Designing a minibinder for a Gordonia Asp23/Gls24 protein

A lone tryptophan, carried on a loop, marks the site studied here on an Asp23/Gls24 family envelope stress response protein from Gordonia. Around it lie a leucine-rich helical surface and a strand region bearing both hydrophobic and acidic side chains.

The target sequence was: MNATETGIDSADRAERIAHAVLSVLGVAGLDGGRFGEVATYLPGRRVTGVSLDDEKGEVHIVVAWPAEDDLARSLDLLATAENVRKVAQEIAGVPITVTVEDIVATGRDGTEH

The starting binder, 72 residues long, was: SEDEEILKAIEEIIGELEELLKLFPDEEQIVMNYIRKAMEKIEEGKIDPRDLLVILKQLKEYFAKKAEEAQQ

Co-folded model of the target and the binder:
């Protein structure tokens, strides 16, 4: 008897994907695109940057620009994207495409002290 | 000027990286969107172009090696 599938719906999966993705190292946020076109809609609210259907899904992220002491580790971008894809796909149960929508370079001037 | 030299170097490596990324379509969009956004931040004065040049050299080396391994 498999009760797990009966307790989960698409709207709950989108919210769980957003929480899991925001916990991945290197992710600074989720972004629905220039016009907010990537989202999952719920009664009275939406999950920005996550779009799912029965065959595939999309997750659109904001990544952190490397700190000065991490600059030589540019491959962290690729690891971040793959980790996002993995955690999102595990929840979604369908293939996930990850898109980088923006970069946050906050604190560059302030973090050098 | 030195700023013009660095931007020229960035453009050269972007062109080389675009060619390499044709072999890696899954990564191509991620890398090219990242570069595009970094260039926007350089224009806004939020990112030092010298820092992007370092990152581009590392990405080029990574995909060049990956392409060589895929052909063996």
């Amino acid at each position: 008897m498999n009760a797990t599938e009966t307790g989960i719906d698409s709207a709950d999966r989108a919210e769980r994907i957003a929480h899991a993705v925001l916990s991945v190292l290197g992710v600074a946020g989720l972004d629905g695109g220039r016009f907010g076109e990537v989202a999952t809609y719920l009664p009275g609210r939406r999950v920005t940057g996550v779009s799912l259907d029965d065959e595939k899904g999309e997750v659109h992220i904001v990544v952190a620009w490397p700190a000065e002491d991490d600059l030589a580790r540019s491959l962290d971008l690729l690891a971040t994207a793959e980790n996002v894809r993995k955690v999102a796909q595990e929840i979604a149960g369908v293939p996930i495409t990850v898109t980088v929508e923006d970069i946050v370079a906050t604190g560059r001037d302030g973090t050098e002290h | 000027s030195e700023d013009e030299e660095i931007l020229k170097a960035i453009e050269e490596i972007i062109g080389e990286l675009e060619e390499l990324l044709k072999l890696f379509p899954d990564e191509e969009q991620i890398v090219m969107n990242y570069i595009r956004k970094a260039m926007e931040k350089i224009e806004e004065g939020k990112i030092d172009p010298r820092d992007l040049l370092v990152i581009l050299k590392q990405l080029k080396e990574y995909f060049a090696k990956k392409a060589e391994e895929a052909q063996q």

All structures and outcomes were computed rather than measured, with each shift in binding reflecting how a variant's predicted interface was rated. Each variant was made from the best design so far, the incumbent, and compared with it.

In the starting model, binder residues Tyr34 and Ala38 on helix 2, Ile47 in the following loop, and Leu52 and Ile55 on helix 3 surrounded target Trp65. Helix 2 also ran along target residues Thr99 to Ile103, while helix 3 met the target's Leu71, Leu75 and Leu78.

The first change to the binder, Ala38Lys, sent computed binding sharply down. The alanine's methyl group had rested against target Trp65, and with lysine there the binder could not be placed reliably. A long, charged side chain probably had no room beside the indole ring.

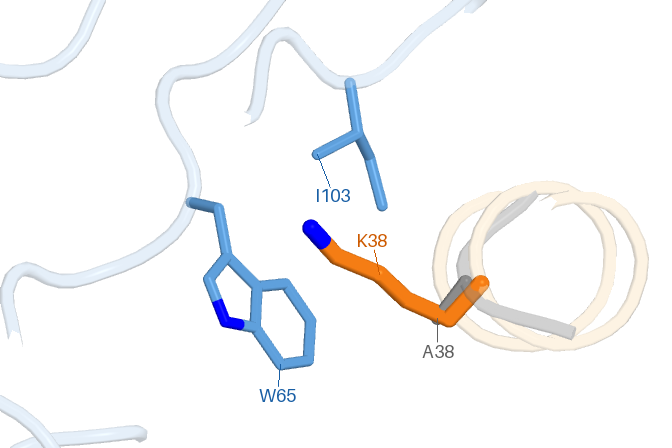
Ala38Lys laid onto the incumbent's pose near target Trp65 and Ile103, with the old side chain gray, the new one orange and target residues blue. Here and below, any dashes link polar atoms that lie close in one sampled model; the text goes by what most predictions agree on, which may be fewer bonds.

Ala38Glu also underperformed badly in silico and left the binding arrangement uncertain. Since opposite charges fared alike, the likely trouble was bulk or the burial of a charge, whatever its sign.

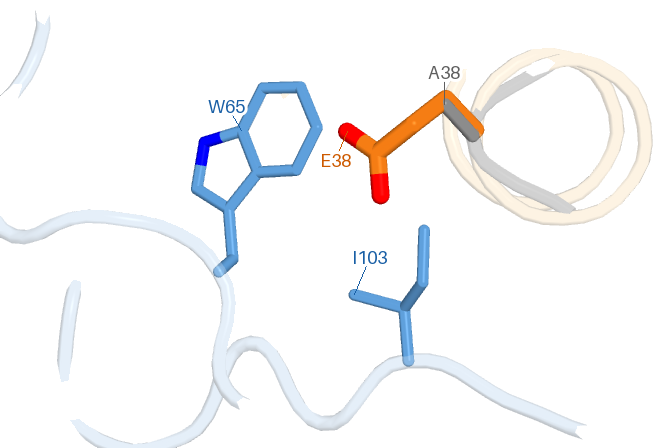
Ala38Glu laid onto the incumbent's pose, with target Trp65 and Ile103.

With Leu52Gln, predicted binding was weaker. This helix 3 position still touched target Trp65, but now offered a polar amide in place of a branched hydrocarbon. Amides are costly to remove from water, which may have made the same contact less rewarding.

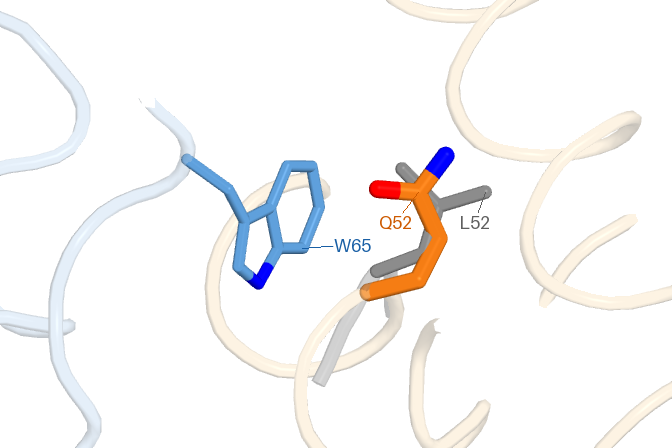
Leu52Gln beside target Trp65.

Lys46Arg left computed binding about the same. Both side chains only grazed target Ala105 from the binder's loop, and both were positive, so the target saw little difference.

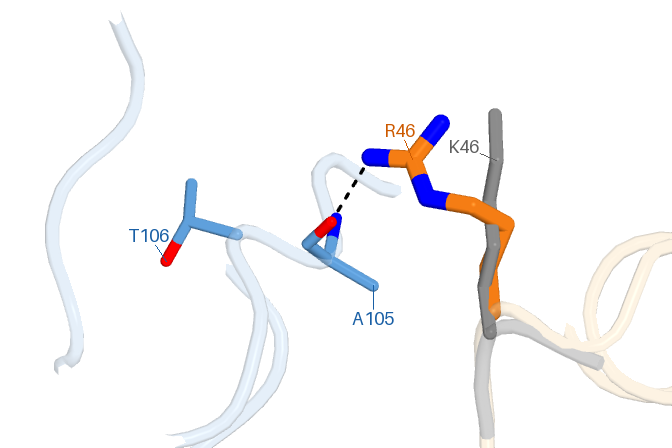
Lys46Arg with target Ala105 and Thr106.

Val31Glu was likewise computed to be neutral. On helix 2, glutamate made fuller contact with target Leu78 than valine had, and binder Ile30 reached that leucine too. However, binder Tyr62 lost it, and binder Gln58 lost a hydrogen bond to the backbone of target Ser74. Gains and losses may have cancelled.

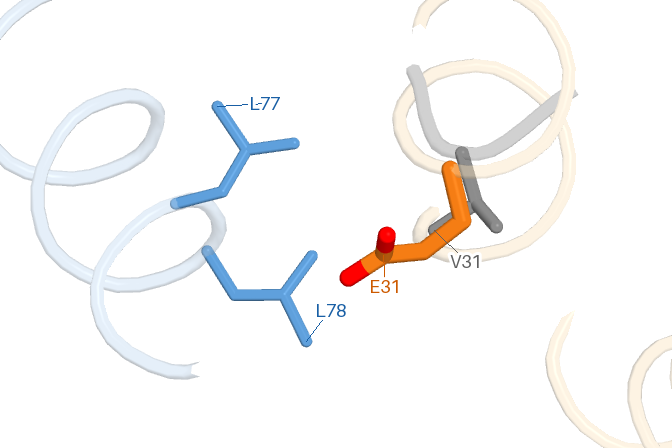
Val31Glu with target Leu77 and Leu78.

The double change Asn33Tyr/Tyr34Trp underperformed in silico. Tyrosine at position 33 leaned on target Thr99, which asparagine had scarcely reached. Tryptophan at position 34 kept contact with target Trp65, Leu77 and Ile103 but lost Val63. The larger ring may have fitted this hydrophobic patch less well, although neither change was tested alone.

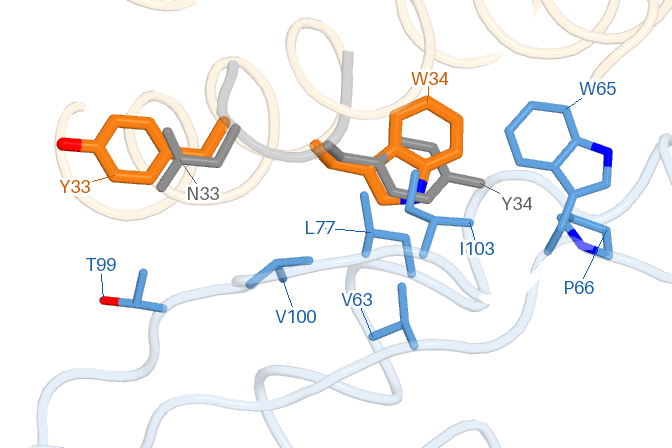
Asn33Tyr/Tyr34Trp with target Val63, Trp65, Leu77, Thr99 and Ile103.

Ala38Ile was computed to be unfavorable, though less so than the charged replacements. Isoleucine stayed against target Trp65, and binder Asn33 and Lys37 gained hydrogen bonds to the target backbone. Yet binder Tyr34 parted from target Trp65, as did binder Lys37 from target Asp102 and binder Ile47 from target Ala105. Even nonpolar bulk here appeared to displace its neighbors.

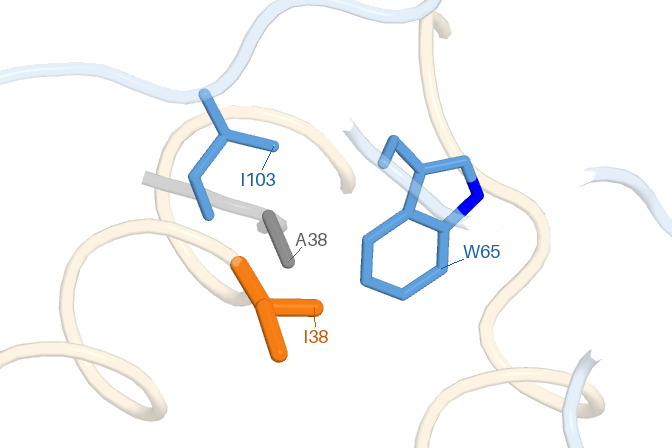
Ala38Ile with target Trp65 and Ile103.

Predicted binding held steady with Ile30Leu. Isoleucine had contacted target Leu77 and Ala81 from helix 2, whereas leucine retained only Ala81. The position seemed to allow some latitude in hydrophobic shape.

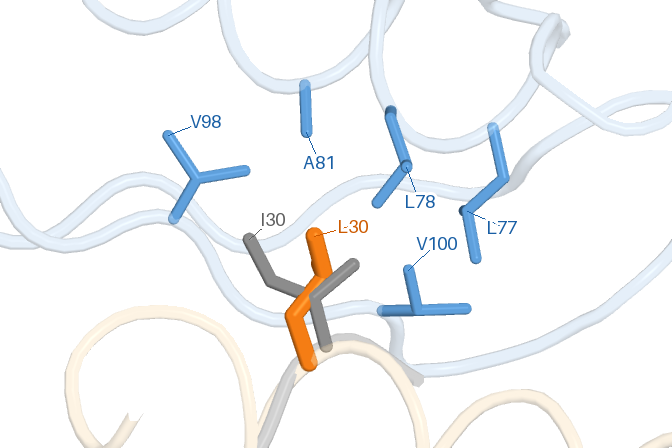
Ile30Leu among target Leu77, Leu78, Ala81, Val98 and Val100.

Lys41Leu made no appreciable difference in silico. This helix 2 position gave up its salt bridge to target Asp102 and settled against target Ile103, while binder Ile47 lost target Ala105. The new hydrophobic contact plausibly compensated for the missing charge pair.

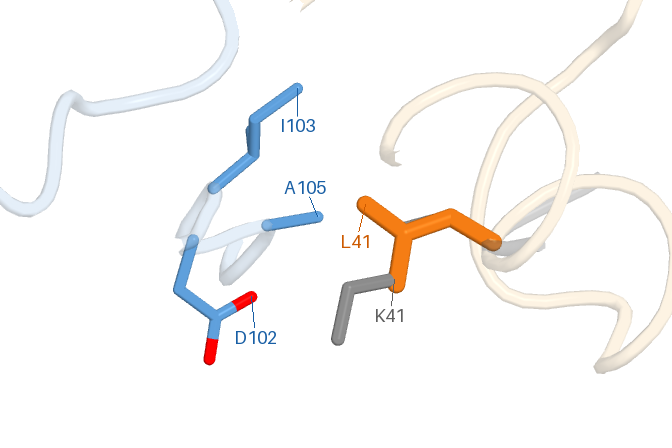
Lys41Leu with target Asp102, Ile103 and Ala105.

For Ala38Ile/Ile47Arg, predicted binding was far weaker, and no dependable complex emerged. Binder Ile47 had covered target Trp65 and Ala105. Because Ala38Ile alone had cost less, arginine probably added to the damage by bringing charge into the tryptophan's nonpolar surroundings. Its effect without the other change was not tested.

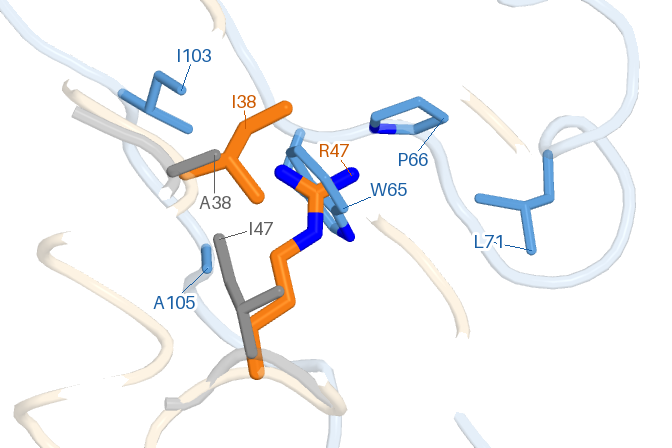
Ala38Ile/Ile47Arg laid onto the incumbent's pose, with target Trp65, Pro66, Leu71, Ile103 and Ala105.

Computed binding went steeply down with Lys41Val. As with leucine, the salt bridge to target Asp102 disappeared and binder Ile47 lost target Ala105, but the shorter valine hardly reached target Ile103. It thus seemed to offer nothing in exchange. Valine also suits helices less well than lysine or leucine, which may have contributed.

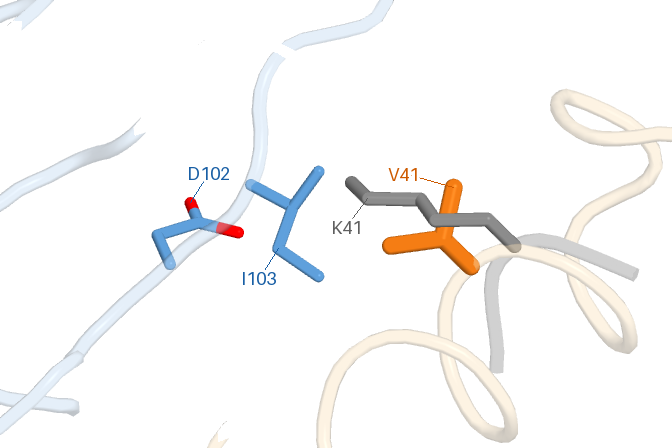
Lys41Val with target Asp102 and Ile103.

Asp51Gln performed on a par with the incumbent in silico. On helix 3, aspartate had touched target Leu71 and formed a salt bridge with target Arg108. Glutamine kept the former and traded the latter for packing and a hydrogen bond with target Trp65, while binder Gln58 lost its bond to the target Ser74 backbone. The exchange was apparently even.

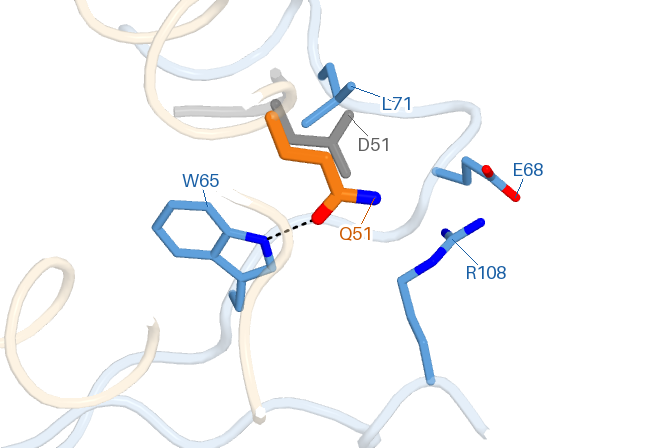
Asp51Gln with target Trp65, Glu68, Leu71 and Arg108.

Lys37Tyr was computed to be strongly unfavorable. The lysine had extended from helix 2 along target Glu101, Asp102 and Ile103, and its replacement left the binder without a trustworthy placement. A flexible, positive side chain presumably suited this acidic stretch better than a rigid, neutral ring.

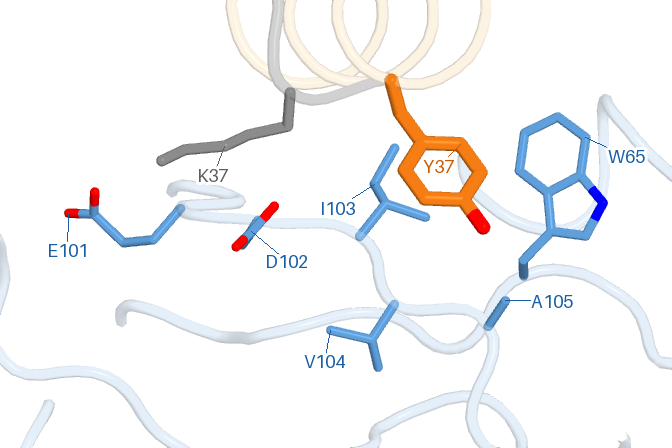
Lys37Tyr laid onto the incumbent's pose, with target Trp65 and Glu101 through Ala105.

Tyr62Arg left predicted binding essentially unchanged. Arginine lay against target Leu75 and Leu78 as tyrosine had, suggesting that its methylene groups could stand in for the ring on helix 3. Binder Gln58 again lost its bond to the target Ser74 backbone.

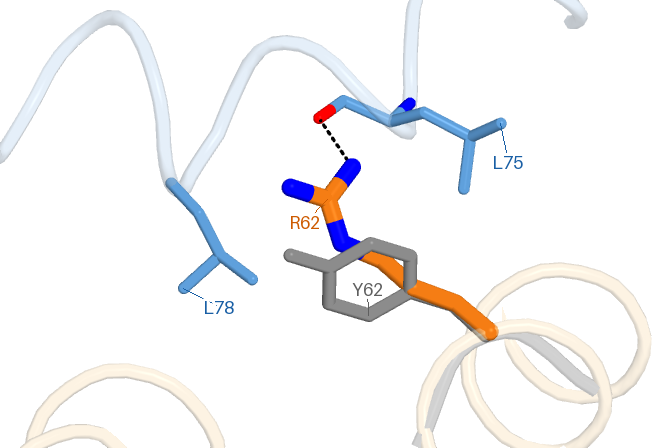
Tyr62Arg with target Leu75 and Leu78.

With Gln58Arg, computed binding stayed level. Glutamine had made hydrogen bonds to the backbone of target Ala72 and to both backbone and side chain of target Ser74, whereas arginine merely rested against that alanine. Such bonds may add little when water can satisfy the same groups.

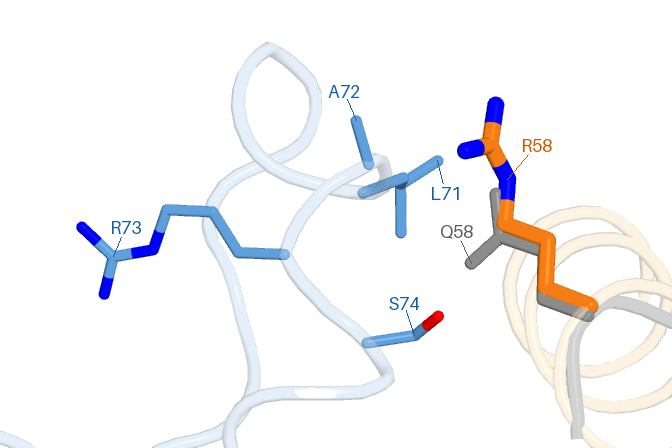
Gln58Arg with target Leu71, Ala72, Arg73 and Ser74.

Asp51Tyr was also neutral in silico. Tyrosine gave up the salt bridge to target Arg108, kept contact with target Leu71, and both touched and hydrogen bonded to target Glu68. As with glutamine, an alternative polar partner seemed sufficient.

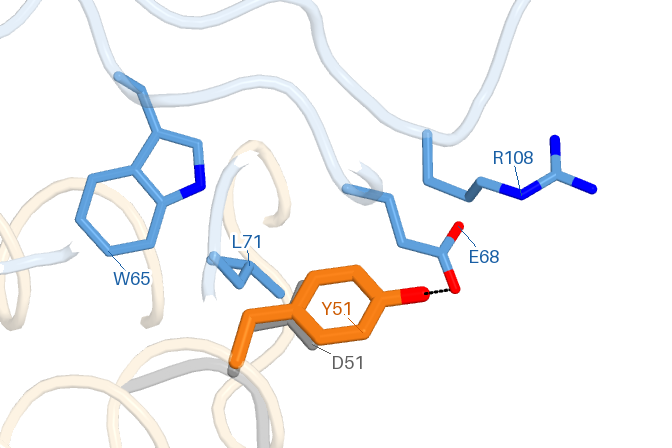
Asp51Tyr with target Trp65, Glu68, Leu71 and Arg108.

Lys46Glu/Leu59Val brought computed binding down, so the starting design remained the incumbent. Binder position 46 still only brushed target Ala105. On helix 3, Leu59 had lightly touched target Ser74 and Leu75, but valine made no consistent contact, and binder Gln58 lost its bond to the target Ser74 backbone. Either the shorter side chain or the added negative charge near an acidic target could have been responsible.

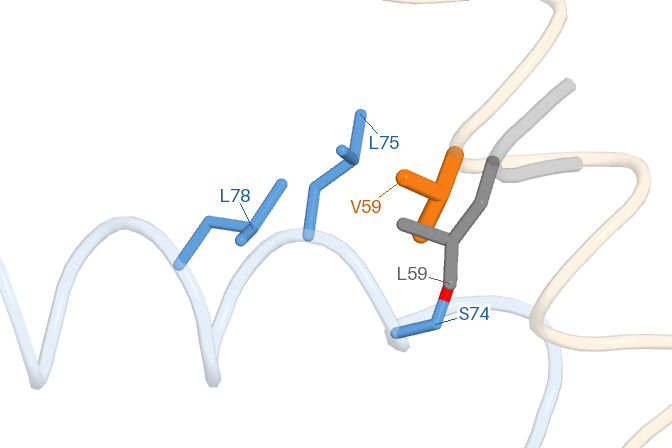
Leu59Val with target Ser74, Leu75 and Leu78.

Gln58Asn/Leu59Phe outperformed the incumbent in silico, and both changes were carried forward. Asparagine surrendered the glutamine's hydrogen bonds and only skimmed the target, while phenylalanine made firm contact with target Leu75. Binder Ile30 gained target Val98, and binder Lys37 exchanged contact with target Asp102 for a hydrogen bond to the target Glu101 backbone. Meanwhile, binder Ile47 lost target Ala105, and binder Asp51 came near the like-charged target Glu68. Better filling of the hydrophobic surface by the ring is a plausible explanation, but the two changes were not separated.

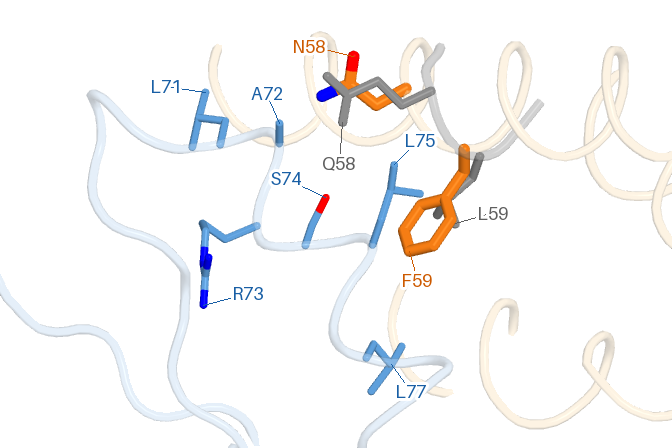
Gln58Asn/Leu59Phe with target Leu71 through Leu75 and Leu77.

On that background, Ile55Val made predicted binding stronger and was retained. Valine lost the isoleucine's contact with target Pro66 but kept target Trp65, Leu71 and Ser74. On helix 2, binder Asn33 gained contact with target Val100, and binder Lys41 with target Ile103. Trimming one carbon may have let the binder seat more closely along the strand.

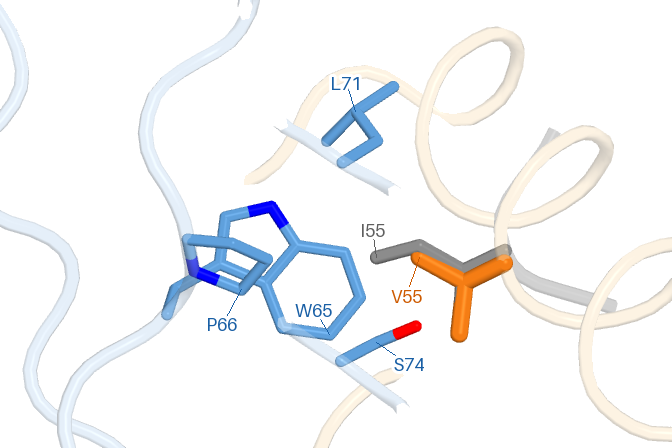
Ile55Val with target Trp65, Pro66, Leu71 and Ser74.

The best design overall therefore carried Ile55Val/Gln58Asn/Leu59Phe. Its predicted binding was far stronger than that of the starting design, and its interface was modelled with confidence, with binder Phe59 now meeting target Ser74, Leu75, Leu77 and Leu78.

Its sequence was: SEDEEILKAIEEIIGELEELLKLFPDEEQIVMNYIRKAMEKIEEGKIDPRDLLVVLKNFKEYFAKKAEEAQQ

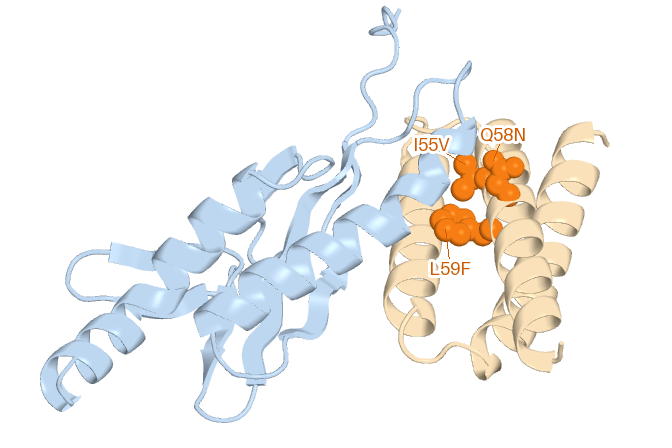
The whole final complex, with the target pale blue, the binder pale orange and the side chains of Ile55Val/Gln58Asn/Leu59Phe as orange spheres.

Taken together, the predictions favored a close, largely nonpolar enclosure for target Trp65, built from binder Tyr34, a small Ala38, Ile47, Leu52 and, in the background tested, valine at position 55. Against the target's helical leucines, they favored binder Phe59 paired with Asn58, supported by Ile30, Tyr62 and Phe63. Along the target strand, they favored lysine at binder position 37 and a side chain at 41 long enough to reach either target Asp102 or Ile103.

Binder positions 30, 31, 46, 51, 58 and 62 tolerated the single changes tried, without predicted gain. The predictions argued against bulk or charge at binder position 38, a polar amide at 52, tyrosine at 37 and valine at 41. They also cast doubt on arginine at 47, larger rings at 33 and 34, and glutamate at 46 with valine at 59, though these appeared only in combinations.